The target is an Hpt domain-containing protein from an unclassified Paenibacillus.

Target sequence: MSEQDHERMQRILSKTKELFLRDAHSRTDVLLTAIALWEQKEVRHQELVDRVYAFAHSLKGLAYTVGCYEVHHLSEQIDSYSIQHSGAWTELSVNELMAQVHELLAELEREWRKAGLVAEGTA

Starting nanobody, numbered sequentially along the chain: DVQLQESGGGLVQAGGSLRLSCAASGSISSLLYIGWWRQAPGKEREFVARIFGRDDKQLADSVKGRFTISIDSAENTLALQMNRLKPEDTAVYYCFAYRGRSYWGQGTQVTVSS

The two are predicted to dock like this:
């Protein structure tokens, strides 16, 4: 691979990662809205789970390609957990799912702060 | 842990204005998501407005053009400027934030009389 080809590939991957992170940012807004409604008992367990599944599923396909490996790993975990518990959601299993969602959001926050989409916290 | 405290609620005539504030115990600019939700008597809690990430603002369709959301970094507060208030805006208004987990304030009552 020539030096020019390598540089071109790196620019494409960097741009693709930026687009991925911006798309994830937009999808997170919808997810946080659903979480807030669920915490206030305004939506049922299944409605929250469906949105969580859609969110995680949308991320896992491209996350690895753009080098967001922990996002990919956590998205796969959530995807698998959702399938394993389909049909019988309880408060306990939904809370276990949500712990994984918060880990995924923490990883996305790290990526967004690095990319300048979320401000650094200052003491 | 983030502590949220709302203020600025009250009674106002239709067509009037109010400004709500939400004070946060940690740096408000470091929050992933901060905004306002409201709950009218007998109704479900609904989204009003939020700031996501650095400065990505969104308002519910029912309040667009009438409400404005902003952060005052010097005061470390979130503000909701509410203009041209309608009786339908009567509700308890809650501050909501996310950083690692969800945080809610206790709410402030807004009553709009006709």
């Amino acid at each position: 691979m020539s030096e020019q080809d390598h540089e071109r590939m790196q620019r494409i991957l960097s741009k693709t990662k930026e687009l991925f992170l911006r798309d994830a940012h937009s999808r997170t807004d919808v997810l946080l809205t659903a979480i807030a409604l669920w915490e206030q008992k305004e939506v049922r367990h299944q409605e929250l789970v469906d949105r969580v599944y859609a969110f995680a599923h949308s991320l896992k396909g491209l996350a690895y390609t753009v080098g967001c490996y922990e996002v990919h790993h956590l998205s796969e975990q959530i995807d698998s957990y959702s399938i394993q518990h389909s049909g019988a959601w309880t408060e306990l299993s939904v809370n276990e799912l949500m712990a994984q969602v918060h880990e995924l959001l923490a990883e996305l926050e790290r990526e967004w702060r690095k990319a300048g989409l979320v401000a650094e916290g200052t003491a | 842990d983030v502590q949220l405290q709302e203020s600025g609620g009250g009674l106002v005539q239709a067509g009037g204005s109010l400004r709500l504030s939400c004070a946060a115990s940690g740096s408000i600019s470091s929050l992933l998501y901060i905004g306002w939700w409201r709950q009218a008597p007998g109704k479900e809690r609904e989204f009003v407005a939020r700031i996501f990430g650095r400065d990505d603002k969104q308002l519910a369709d029912s309040v667009k053009g009438r409400f404005t959301i902003s952060i005052d970094s010097a005061e470390n507060t979130l503000a909701l400027q509410m203009n041209r208030l309608k009786p339908e805006d009567t509700a308890v208004y809650y501050c909501f934030a996310y950083r690692g987990r969800s945080y809610w304030g206790q709410g402030t009552q807004v009553t709009v009389s006709s």

All structures and outcomes here came from computational prediction rather than measurement, and real binding may differ.

The first design carried L32G/F96I. The binder's Leu32, in CDR1, had rested against the target's Leu32 and Trp112, and Phe96, in CDR3, against target Ala36. The predicted consequence for complex formation was a large loss, so the starting nanobody remained the incumbent. No reliable pose emerged, perhaps because both edits removed hydrophobic surface.

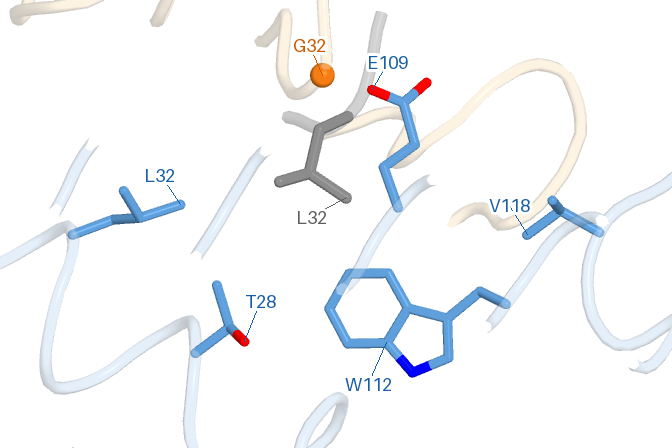
L32G near target Leu32 and Trp112, with the old side chain gray, the new residue orange and the target blue. In every panel, a dashed line is a polar contact in that particular model; the text counts only contacts that most of the models share.

S27N/D56L/Q58E changed CDR1 and CDR2 residues that had only grazed target Thr122, His25 and Asp29, respectively. The modelled effect was strongly unfavorable. The binder could not be placed with confidence, though Glu58 may have repelled the similarly charged target Asp29.

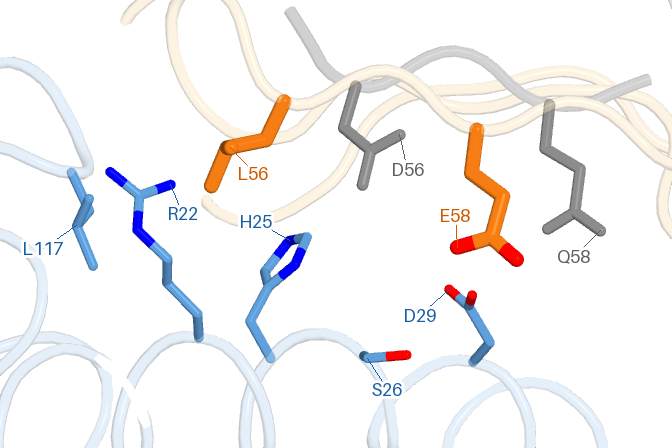
D56L/Q58E near target Arg22, His25 and Asp29.

F96Q/G100L altered CDR3, where Phe96 had covered target Ala36 and Gly100 had brushed target His102 and Glu109. Predicted binding was far worse, with no dependable pose. Polar glutamine was plausibly a poor partner for alanine's methyl group.

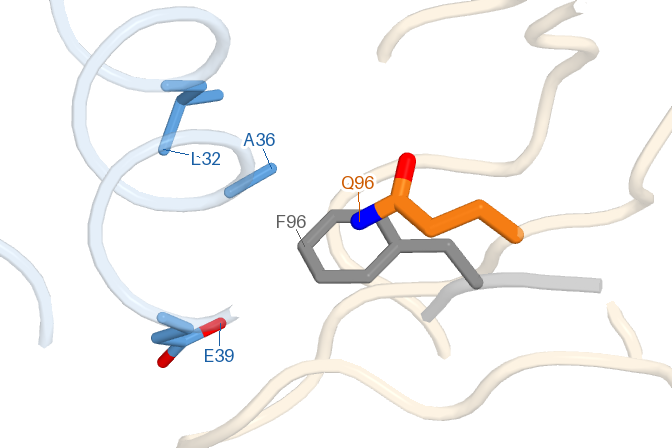
F96Q near target Leu32, Ala36 and Glu39.

Next came F52L/G100R. Phe52, in CDR2, had spanned target His25, Thr28, Asp29 and Leu32, while Gly100 made little contact. This design was predicted to outperform the incumbent and replaced it. Leu52 still met target His25, and Arg100 formed a backbone hydrogen bond with target His102, although binder Arg99 approached the positive target Arg113. Either the new bond or an easier fit for leucine could have helped.

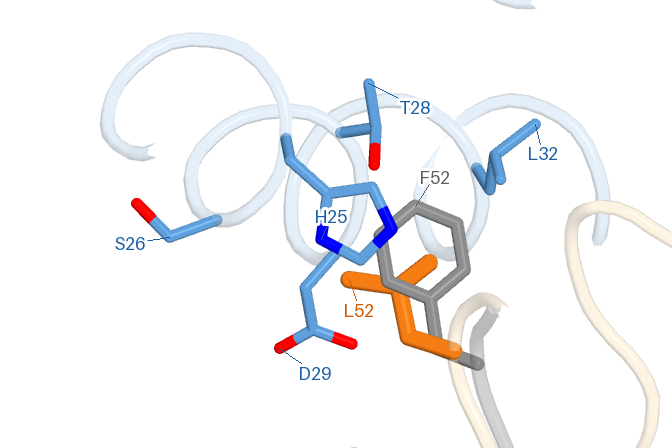
F52L near target His25, Thr28 and Asp29.

Before G53V/R54G/S102A, CDR2's Gly53 had skimmed target His25, Leu117 and Val118, Arg54 had hydrogen-bonded to the target backbone at Gly116 and Leu117, and CDR3's Ser102 to target Glu39. Predicted binding improved greatly, making this the incumbent. Val53 packed against target Trp112 and Arg113 and made a backbone hydrogen bond with His25. Gly54 bonded backbone to backbone with target Ala119, Ala102 lay against target Glu39, and binder Ser29 and Leu31 gained backbone bonds with target Arg113. Valine may have filled a gap while glycine let the loop settle, outweighing the hydrogen bonds to Glu39 that binder positions 102 and 104 lost.

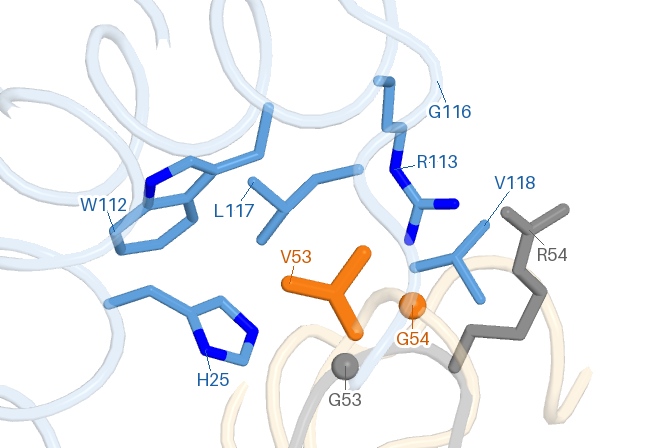
G53V/R54G near target His25, Trp112, Arg113 and Leu117.

L31E/G54L/R101P replaced Leu31 and Gly54, with their backbone bonds to target Arg113 and Ala119, and Arg101, which hardly reached target Glu39 and His102. The computed result was a loss. Leu54 found packing against target His25, Trp112 and Leu117, but the bonds to Ala119 and from CDR1 to Arg113 disappeared. The added packing apparently could not compensate.

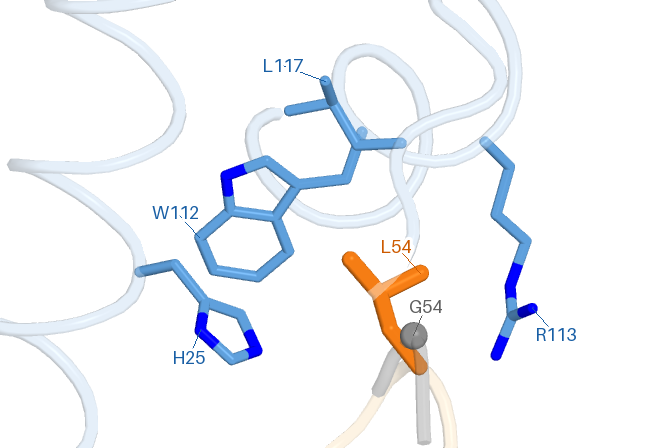
G54L near target His25, Trp112 and Leu117.

L52E/G54R changed Leu52, then lying against target His25 and Thr28, and Gly54, the partner of target Ala119. The prediction was highly unfavorable and gave no trustworthy pose. Glutamate near target Asp29 may have been repelled, and arginine may have crowded the loop.

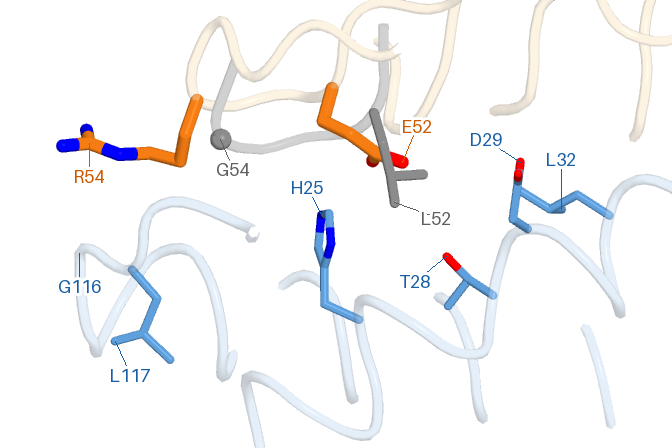
L52E/G54R near target His25, Asp29 and Leu117.

G54R/R100G restored starting residues where the incumbent had backbone bonds with target Ala119 and His102. Binding was expected to be much worse, and the binder's placement was uncertain. Both residues had been accommodated in the starting design, suggesting that their suitability depended on the surrounding sequence.

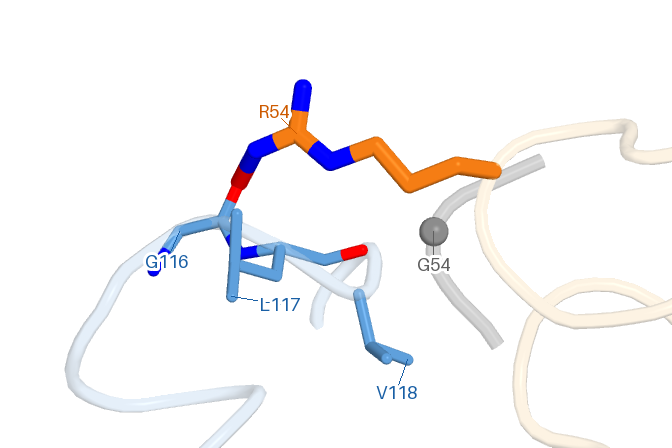
G54R near target Gly116, Leu117 and Val118.

L32P/Y33F returned to CDR1, where binder Leu32 had contacted target Leu105, Glu109 and Trp112, and Tyr33 had contacted target Leu32. The design fell far short of the incumbent in the prediction, with no convincing pose. Proline may have bent the loop while sacrificing packing, though the missing tyrosine hydroxyl could also have mattered.

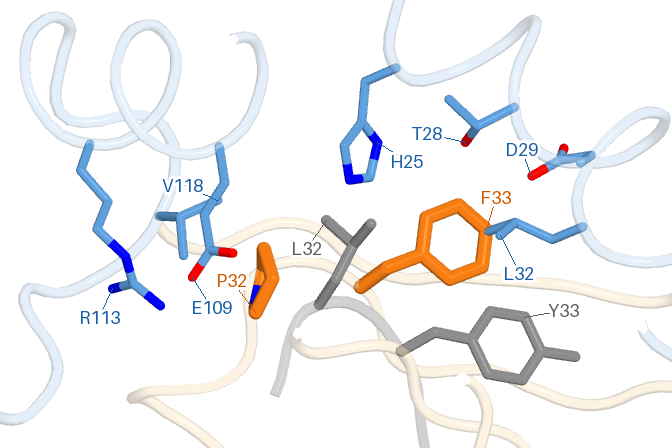
L32P/Y33F near target Leu32, Glu109 and Arg113.

S29W/R50Y/G54F replaced Ser29 and Gly54, which had backbone bonds with target Arg113 and Ala119, and CDR2's Arg50, which formed a salt bridge with target Asp29. Modelled binding deteriorated sharply. Trp29 reached target Gly121 and Thr122, Tyr50 hydrogen-bonded to Asp29, and Phe54 kept its backbone bond while adding packing. Losing the salt bridge and CDR1's bonds to Arg113 probably cost more than these contacts supplied.

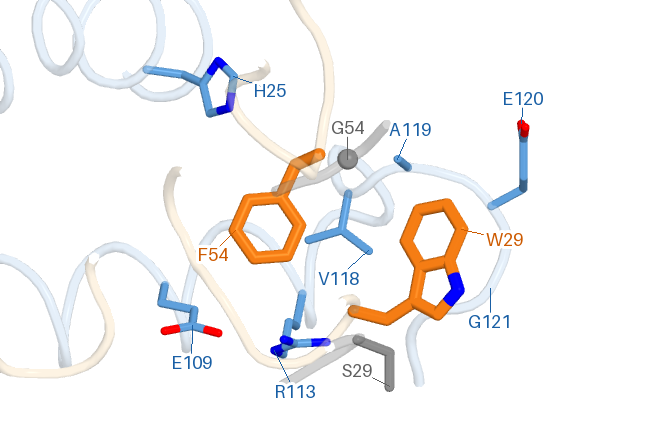
S29W/G54F near target Arg113, Val118, Ala119 and Gly121.

F96L/R101Y exchanged Phe96, over target Ala36, and Arg101, at the fringe of the interface. A large loss was predicted, and no clear pose formed. Isoleucine, glutamine and leucine at position 96 had now all accompanied steep declines, suggesting a need for the aromatic ring, although none was tested alone.

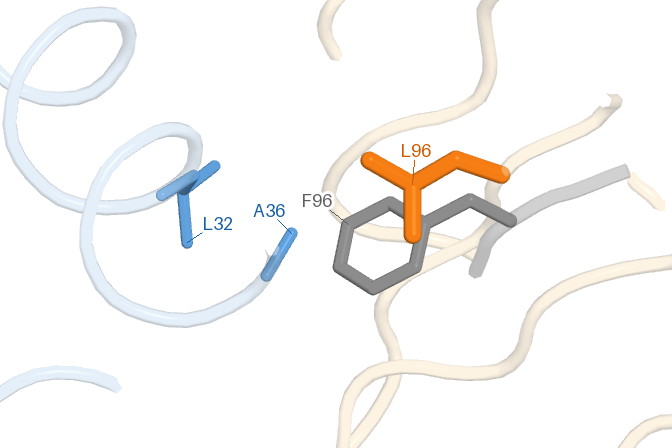
F96L near target Leu32 and Ala36.

L31I/Y98G altered Leu31, with its backbone bond to target Arg113, and CDR3's Tyr98, which had nestled among target Leu32, His102 and Leu105 and hydrogen-bonded to the histidine. The computed effect was very unfavorable, leaving the pose unresolved. Glycine offers neither a ring nor a hydroxyl, which likely explained much of the decline.

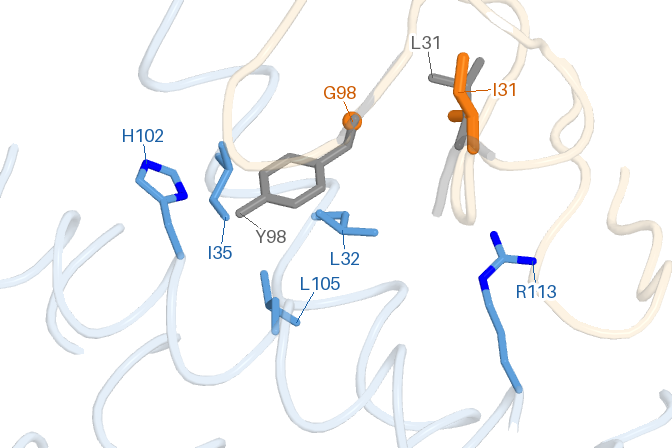
L31I/Y98G laid onto the earlier design's pose, near target His102, Leu105 and Arg113.

L52R/V53I/L59R lay within CDR2. Leu52 had touched target His25 and Thr28, Val53 had engaged target His25, Trp112 and Arg113, and Leu59 had no consistent partner. Predicted binding was much worse. Arg52 gained hydrogen bonds and a salt bridge with target Asp29, but Ile53 met only target Val118, and binder Ser29 and Leu31 lost their bonds to Arg113. The larger side chains may have displaced the loops.

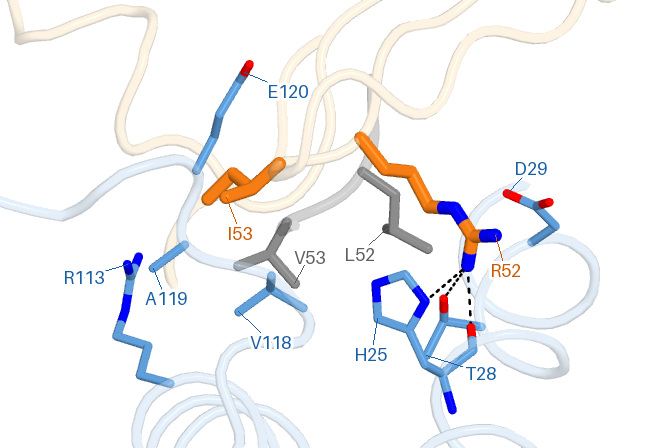
L52R/V53I near target His25, Asp29 and Val118.

L52I/A102S changed Leu52, beside target His25 and Thr28, and Ala102, against target Glu39. The design was predicted to trail the incumbent by a wide margin. With no reliable pose, contacts could not explain why such modest edits mattered so much.

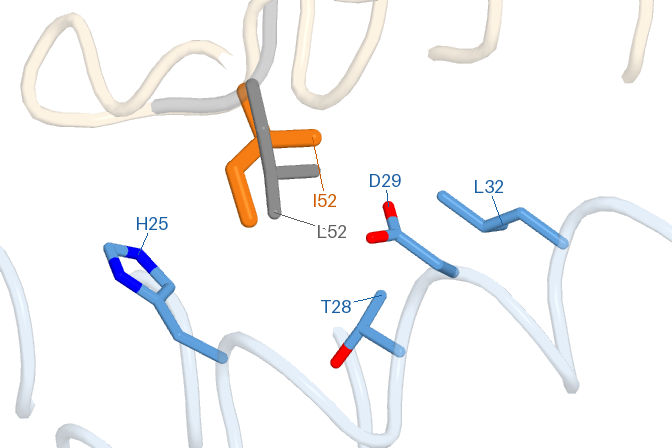
L52I near target His25, Thr28 and Asp29.

S29L/Q58K/R101G involved all three loops. Ser29 had a backbone bond with target Arg113, Gln58 had grazed target Asp29, and Arg101 had brushed target Glu39 and His102. Binding was expected to improve, and this design became the incumbent. Lys58 formed a salt bridge with Asp29, Leu29 retained the backbone bond and Gly101 stayed peripheral, while binder Ser30 and Leu31 lost their bonds to Arg113. The new charge pair is a plausible reason, consistent with the earlier Glu58 design, but it was not isolated.

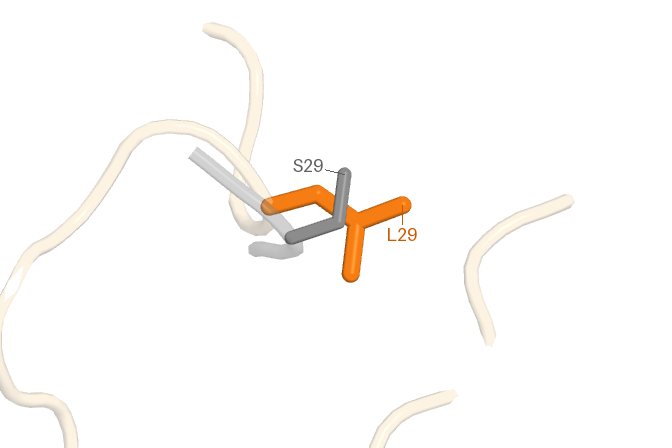
S29L, with no target residue near enough to draw.

In Y33F/R50Q/K57N, the old Tyr33 had leaned on target Leu32, Arg50 had paired with target Asp29, and Lys57 had no lasting contact. The predicted consequence was a heavy loss. The pose shifted: Phe33 spread across target His25, Thr28, Leu32 and Trp112, Gln50 hydrogen-bonded to Thr28, and framework Trp37 left target Ala36 and Leu37. Removing the salt bridge may have let the binder slide.

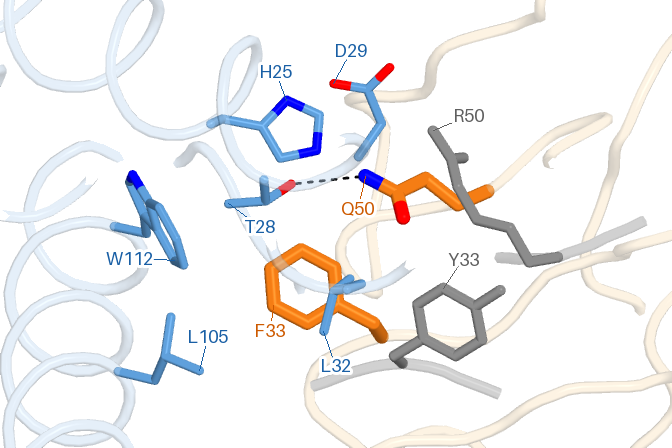
Y33F/R50Q near target Thr28, Asp29, Leu32 and Trp112.

The best design overall combined S29L/F52L/G53V/R54G/Q58K/G100R/R101G/S102A. It had a confidently modelled interface and was predicted to bind far better than the start.

Final sequence: DVQLQESGGGLVQAGGSLRLSCAASGSILSLLYIGWWRQAPGKEREFVARILVGDDKKLADSVKGRFTISIDSAENTLALQMNRLKPEDTAVYYCFAYRRGAYWGQGTQVTVSS

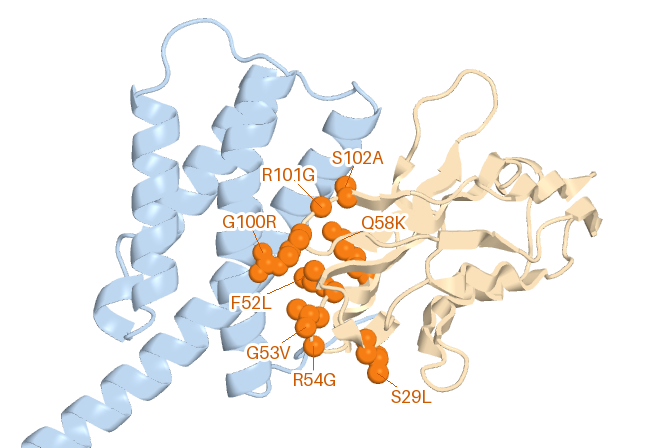
The final complex, with the target pale blue, the binder pale orange and side chains differing from the start as orange spheres.

The predictions favor a binder that covers the target's exposed hydrophobic helical surface: binder Leu32 against target Leu32, Leu105 and Trp112, Tyr33 and Tyr98 around target Leu32, and the aromatic Trp37, Phe96 and Trp104 around target Ala36. They also favor positive side chains facing acidic ones, with Arg50 and Lys58 at target Asp29, and Arg100, which ended in a salt bridge with target Glu103. Elsewhere they prefer compact residues: Leu52 by target His25, Val53 against target Trp112 and Arg113, Gly54 beside the backbone of target Ala119, and Ala102 against target Glu39.

The predictions argue against stripping the hydrophobic side chains at binder positions 32, 96 and 98, neutralizing position 50, placing acids near target Asp29, or adding bulk at position 54. Because the edits came in groups, each of these single-position preferences remains an inference.